# Design review: a nanobody against an Asgard DUF3303 protein

The target is a DUF3303 domain-containing protein from the Asgard group.

Target sequence: MIFMLTAWYPYPKTKEVVEKTVSASQLPDYIKKWQAFGTPDGNNGMKVYNLIMVEKDKTDEALIFISKLQSEFTVIDGYVWKIEPCMGVQDALKVLEID

Starting nanobody (VHH), numbered sequentially along the chain: QVQLQESGGGLVQAGGSLRLSCAASERIYLPLLWGWFRQGPGKEREFAAAINWRGANTYYADSVKGRFTISRDNDKNTVYLQMNSLKPDDTAVYYCAASDSYDKDKVYDLSEYDYWGQGTQVTVSS

All structures and binding changes described here are a computational model's predictions, not experimental observations.

## Trial 1: S101V/K104R

S101V/K104R, in CDR3, is predicted to bind better than the starting design and becomes the current lead. The start has no reliable placement on the target, so there are no old contacts to compare. The new V101 rests against target K33 and Q35, on a strand. Binder R104 forms a backbone-to-backbone hydrogen bond with target K32, a hydrogen bond to the backbone of target D29 and a salt bridge with target E55.

Valine favors an extended backbone, and arginine offers more hydrogen-bond donors than lysine. Either could help CDR3 settle beside the strand, but the trial does not separate them.

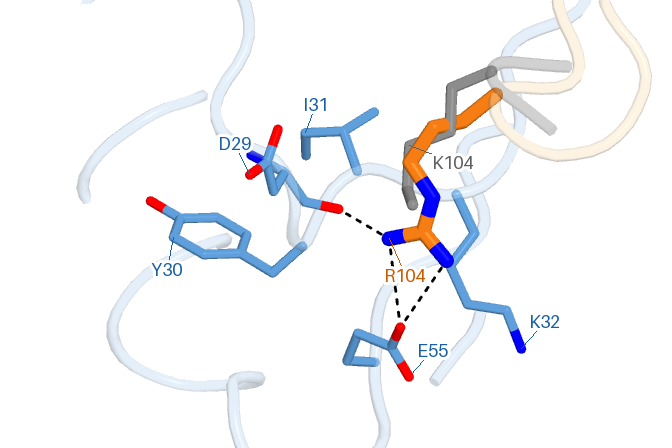
K104R near target D29, K32 and E55, with the old side chain in gray, the new one in orange and target residues in blue. Throughout, dashed lines are the polar contacts of just the one model drawn; the text counts only contacts that most of the models share.

## Trial 2: V101Y/D103S

V101Y/D103S scores far below the current lead and is dropped. In the lead, binder V101 lies against target K33 and Q35, and binder D103 also leans on K33. The variant has no dependable pose. Tyrosine may be too large for the valine's place, while serine removes a negative charge near a lysine.

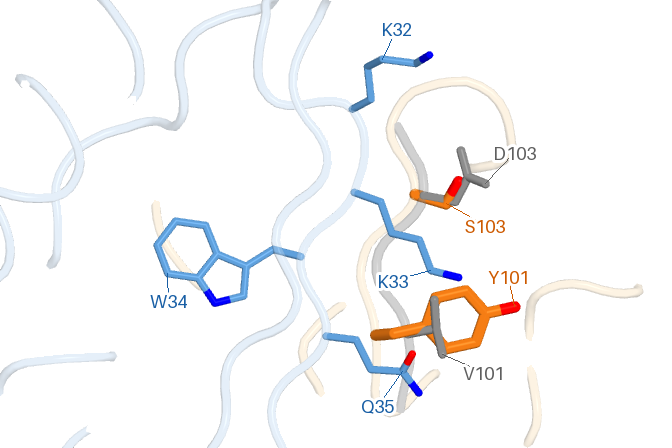
V101Y/D103S beside target K32, K33, W34 and Q35.

## Trial 3: D100S/V101L

D100S/V101L is predicted to weaken binding greatly, so the lead stands. Binder D100 only grazes target Q35 and A36, whereas V101 sits directly against the target strand. With both replaced, the nanobody cannot be placed with confidence. Leucine is longer than valine and lacks its beta branch, which suggests a problem of shape, although the serine may contribute.

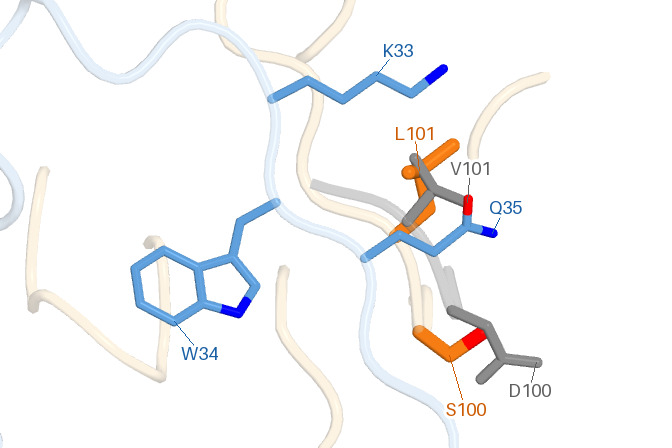
D100S/V101L with target K33, W34 and Q35.

## Trial 4: D100E/Y102R

With D100E/Y102R, the design ranks far lower and is set aside. In the lead, binder Y102 contacts target L27 and W34, and its backbone hydrogen-bonds to that of W34. No convincing complex emerges for the variant. Putting a charge against these nonpolar side chains is a plausible cause, though its effect cannot be separated from lengthening the lightly engaged binder D100.

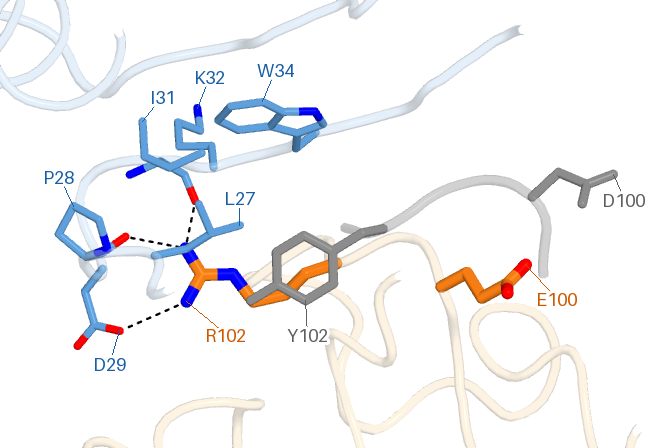
D100E/Y102R near target L27, I31, K32 and W34.

## Trial 5: V101Y

V101Y alone is predicted to bind worse than the current lead and is not kept. The valine's fit against target K33 and Q35 gives way to an uncertain pose, consistent with a spot that suits a compact side chain better than an aromatic ring. The loss is smaller than in trial 2, which suggests that D103S does additional harm there, at least alongside the tyrosine.

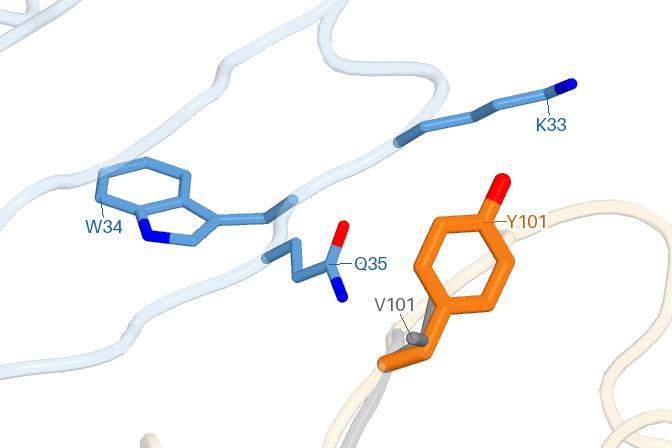
V101Y beside target K33, W34 and Q35.

## Trial 6: N57Y/R104A

N57Y/R104A is predicted to destabilize the complex severely and is discarded. Binder N57, in CDR2, touches target Q26 and L27 and hydrogen-bonds to the L27 backbone, while binder R104 engages target D29, K32 and E55. The variant finds no clear position. Alanine cannot form the salt bridge, and tyrosine is unlikely to reproduce the geometry of a short amide, so both changes may cost polar contacts.

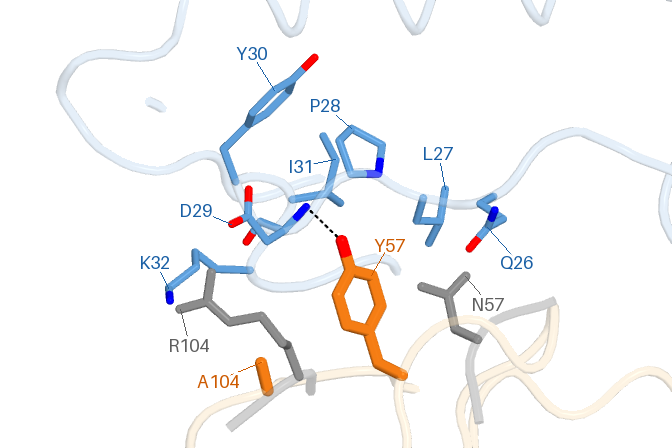
N57Y/R104A with target Q26, L27, D29 and K32.

## Trial 7: D100G

D100G ranks about level with the current lead, which keeps D100. The aspartate only brushes target Q35 and A36, and glycine makes similarly faint contact with these and with target W34. Elsewhere, binder L30 gains contact with target T21. Since the whole side chain can go with little effect, the aspartate appears to contribute little to the interface.

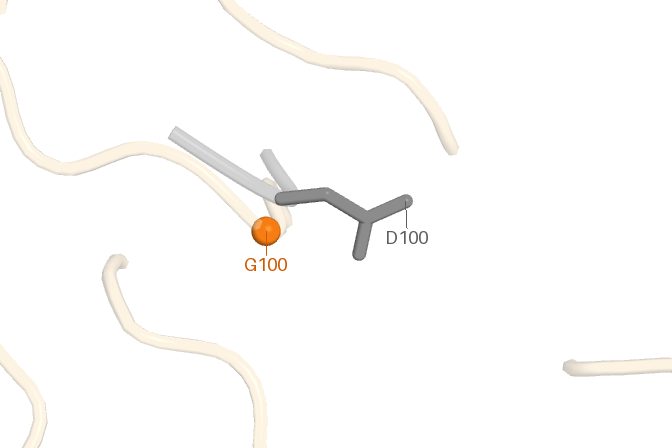
D100G on the binder, with no target residue close enough to be drawn.

## Trial 8: R54V/Y102M

R54V/Y102M scores far below the lead and goes no further. Binder R54, in CDR2, lies against target A24, L27 and L69 and hydrogen-bonds to the backbone of target S25. Binder Y102 also meets target L27, along with W34. The variant's placement is unreliable. Valine lacks arginine's reach and methionine lacks tyrosine's flat ring, so either may loosen the packing around target L27.

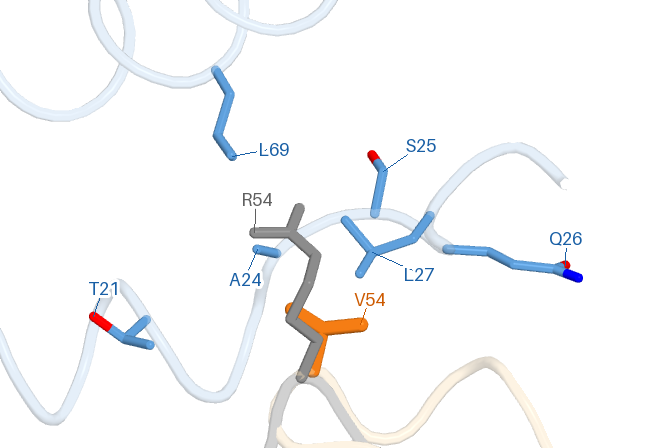
R54V among target A24, S25, L27 and L69.

## Trial 9: Y102E/D103E

Predicted binding is much worse with Y102E/D103E, and the lead is unchanged. Beforehand, binder Y102 covers target L27 and W34, and binder D103 touches target K33. Afterwards there is no trustworthy pose to inspect. D103E preserves its charge, so the carboxylate replacing the ring is the likelier problem, though neither change is tested alone.

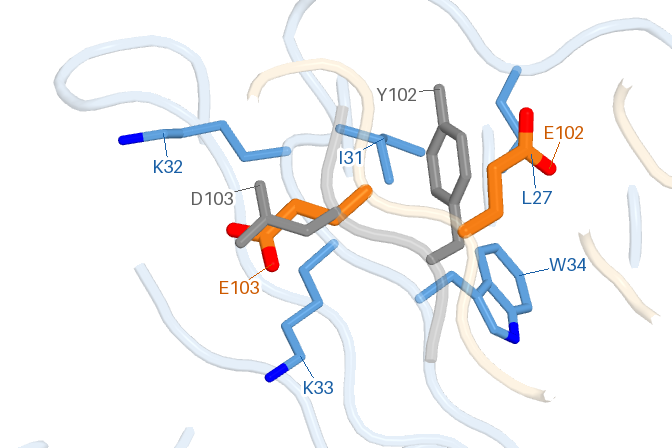
Y102E/D103E near target L27, K33 and W34.

## Trial 10: Y102G

On its own, Y102G ranks far lower than the current lead and is rejected. It removes the ring that lies against target L27 and W34, and the complex is no longer well defined. Glycine could in principle still make the backbone hydrogen bond to target W34, so the side chain appears to matter, whether by burying nonpolar surface or by keeping CDR3 less flexible.

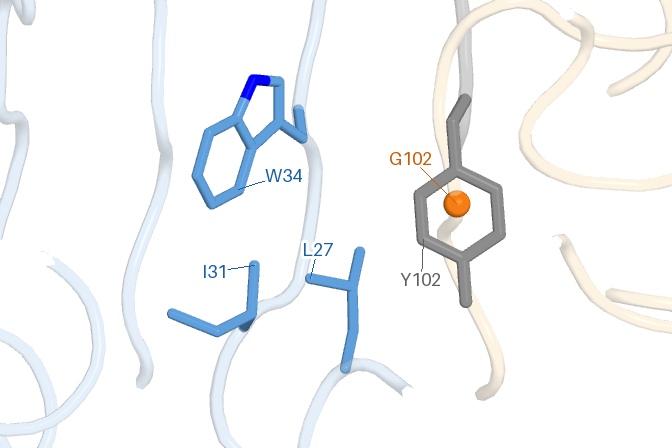
Y102G with target L27, I31 and W34.

## Trial 11: V101F/Y102M

V101F/Y102M is predicted to weaken binding sharply and is not adopted. In the lead, binder V101 meets target K33 and Q35, while binder Y102 meets the intervening W34 and target L27. The variant has no settled pose. Both replacements are hydrophobic, so nonpolar character alone seems insufficient. The strand may favor a small residue followed by a ring.

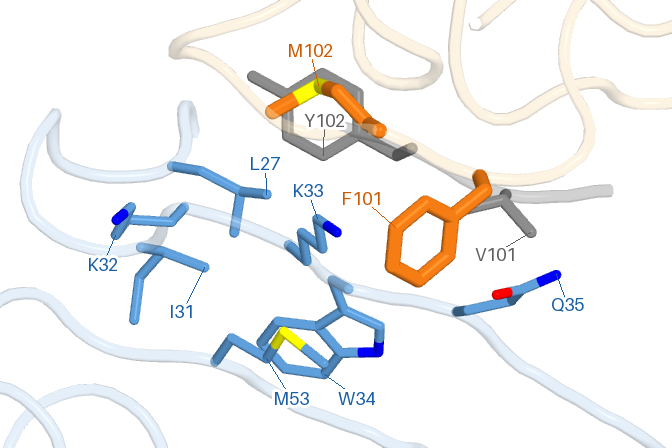
V101F/Y102M beside target L27, K33, W34 and Q35.

## Trial 12: W53R

The single CDR2 change W53R is predicted to destabilize the complex greatly, so W53 stays. This tryptophan rests on target L27 and W34, the same patch that binder Y102 uses. With arginine there, the nanobody has no reliable placement. A flexible, charged side chain is probably a poor substitute for a broad ring on this nonpolar surface.

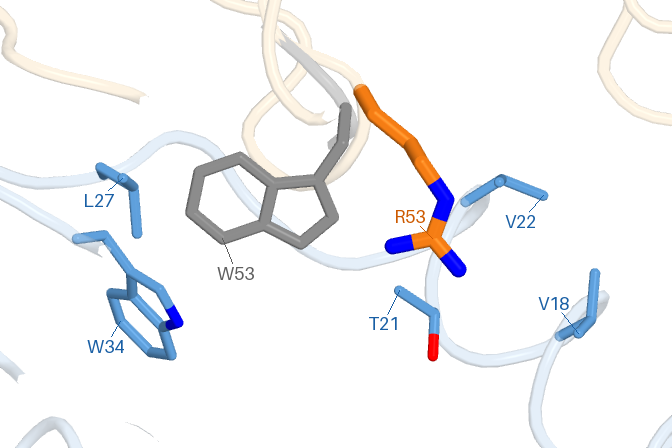
W53R laid onto the earlier design's pose, with target V18, T21, L27 and W34.

## Trial 13: Y102F/R104D

Y102F/R104D scores far below the current lead, and neither change is kept. No credible pose remains to show the new contacts. Phenylalanine retains the ring that meets target L27 and W34, whereas aspartate shortens binder residue 104 and reverses the charge that pairs with target E55. Chemistry points to R104D, but a role for the tyrosine hydroxyl cannot be excluded.

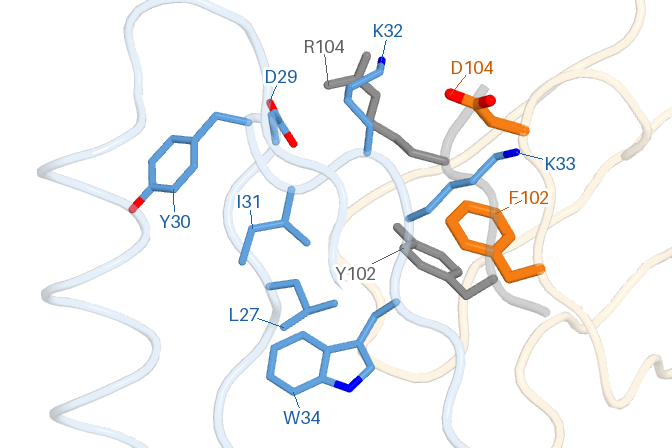
Y102F/R104D near target L27, D29, K32 and W34.

## Trial 14: L30I/R104W

The L30I/R104W variant is predicted to bind far worse and is dropped. In the lead, binder L30 in CDR1 touches V18 on a target helix, and binder R104 engages target D29, K32 and E55. The variant's position is unresolved. Tryptophan is bulky and cannot replace the salt bridge, and isoleucine's different branching may also disturb the helix contact.

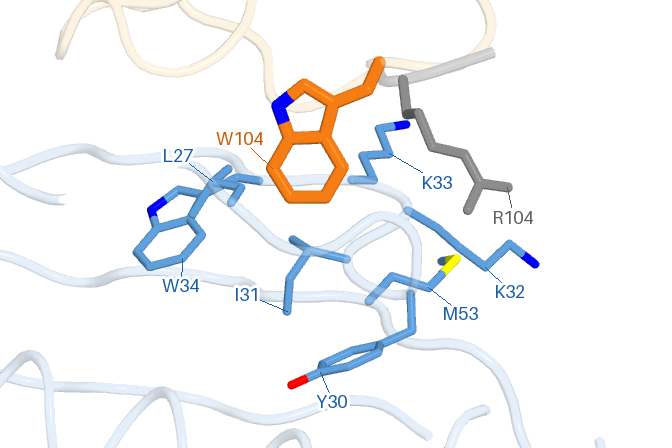
R104W laid onto the earlier design's pose, with target Y30, I31, K32 and K33.

## Trial 15: L32M

L32M, in CDR1, is predicted to strengthen binding, and it joins S101V/K104R in the current lead. Methionine contacts target W34, Q35 and A36, just as leucine does. The gains lie elsewhere: binder I28 now meets target V18, binder L30 meets target T21, and binder Y102 meets target K33. The unbranched, more flexible methionine may let the neighboring loops sit closer to the target.

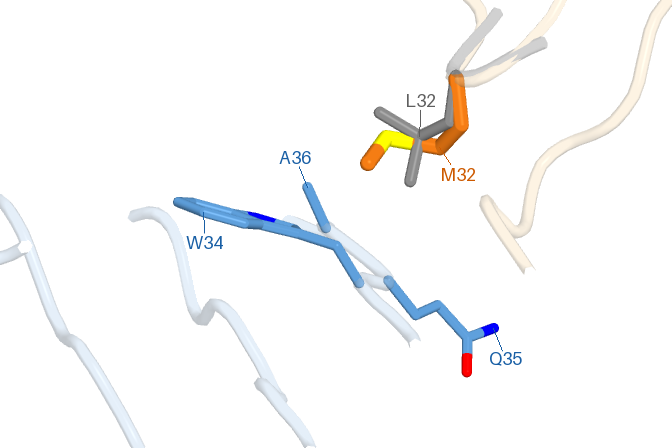
L32M beside target W34, Q35 and A36.

## Trial 16: Y102R

Y102R ranks far lower than the new lead and is discarded. Binder Y102 here contacts target L27, K33 and W34 and retains its backbone bond to W34, while the arginine variant cannot be positioned reliably. Unlike trial 4, this trial isolates the change. Together with Y102G, it suggests that the position needs a ring, which a long, charged side chain does not replace.

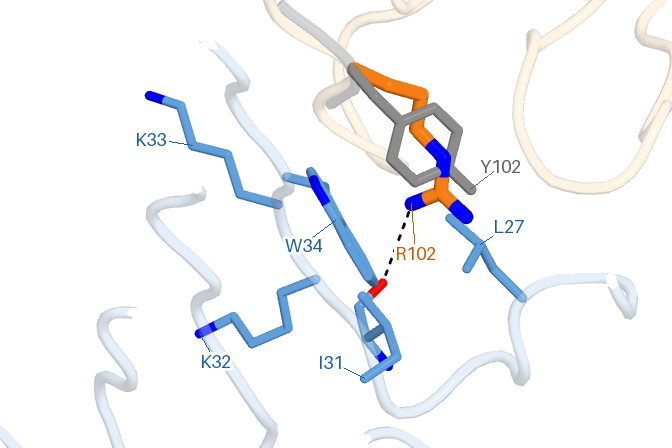
Y102R with target L27, K33 and W34.

## Trial 17: A56G/S111G

A56G/S111G scores above the current lead, and both changes are carried forward. Binder A56, in CDR2, presses on target S25 and Q26, whereas G56 only skims the target loop from S23 to Q26. Binder R54 trades its hydrogen bond to the backbone of target S25 for one to that residue's side chain and loses its packing against target A24. Binder I28 eases off target V18, and binder residue 111 makes no lasting target contact before or after.

These contacts do not readily explain the gain. Glycine may allow a more relaxed backbone in CDR2 or CDR3, but neither change can be credited alone.

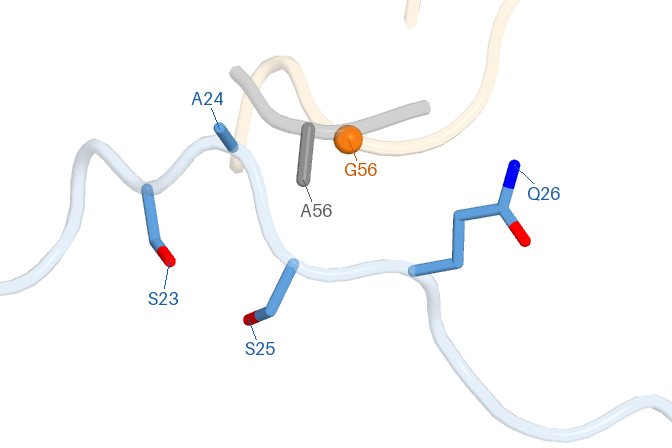
A56G beside target S23, A24, S25 and Q26.

## Trial 18: I28V/V101E

I28V/V101E is predicted to bind worse than the current lead and is not kept. Binder residue 28 only grazes target V18 in either form. Binder E101 retains the valine's contact with target Q35 but loses that with K33. Meanwhile, binder D103 gains packing and a salt bridge with target K33, and binder N74 gains contact with target V22. These additions may fail to repay the lost valine packing and the cost of stripping water from a glutamate, though I28V could also contribute.

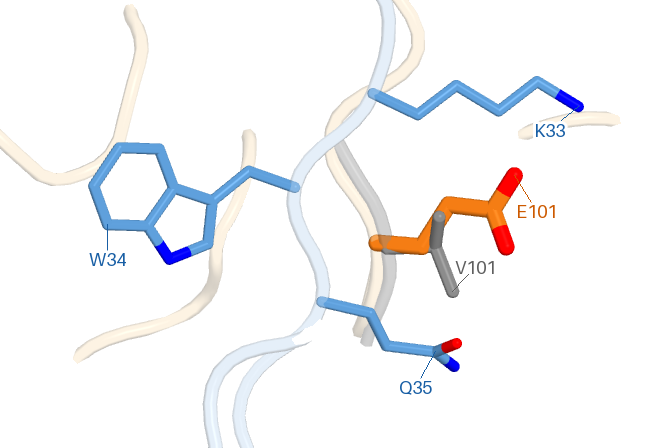
V101E with target K33, W34 and Q35.

## The final design and what the target favors

The best design comes from trial 17 and carries L32M/A56G/S101V/K104R/S111G. It ranks far higher than the start, and its interface is predicted with moderate confidence.

Final sequence: QVQLQESGGGLVQAGGSLRLSCAASERIYLPMLWGWFRQGPGKEREFAAAINWRGGNTYYADSVKGRFTISRDNDKNTVYLQMNSLKPDDTAVYYCAASDVYDRDKVYDLGEYDYWGQGTQVTVSS

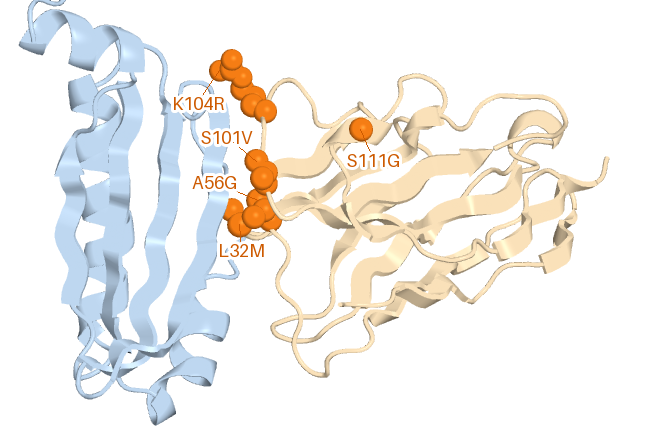
The whole final complex, with the target in pale blue, the binder in pale orange and side chains that differ from the start as orange spheres.

The predictions favor aromatic side chains against target L27 and W34. Binder W53 and Y102 supply them, and single changes at either position bring large losses in predicted binding. The favored CDR3 also runs along the target strand, with backbone hydrogen bonds from binder Y102 to target W34 and from binder R104 to target K32. A compact valine at binder position 101 suits target K33 and Q35, and a long, positive arginine at 104 reaches target E55, although the evidence for R104 comes entirely from paired changes.

Around this core, the predictions prefer methionine to leucine at binder position 32, against target W34 through A36, while binder L30 provides a nonpolar contact with target V18. Binder R54 hydrogen-bonds to target S23 and S25 and lies against target L27 and L69, and binder N57 bonds to the backbone of target L27. Retaining L30, the long R54 and the short, polar N57 looks prudent, though none is changed alone. Glycine is tolerated at binder position 100 and favored as a pair at 56 and 111.

The predictions argue against putting a charge at binder position 53 or 102, removing the ring at 102, placing a bulkier or acidic residue at 101, or giving up the arginine at 104.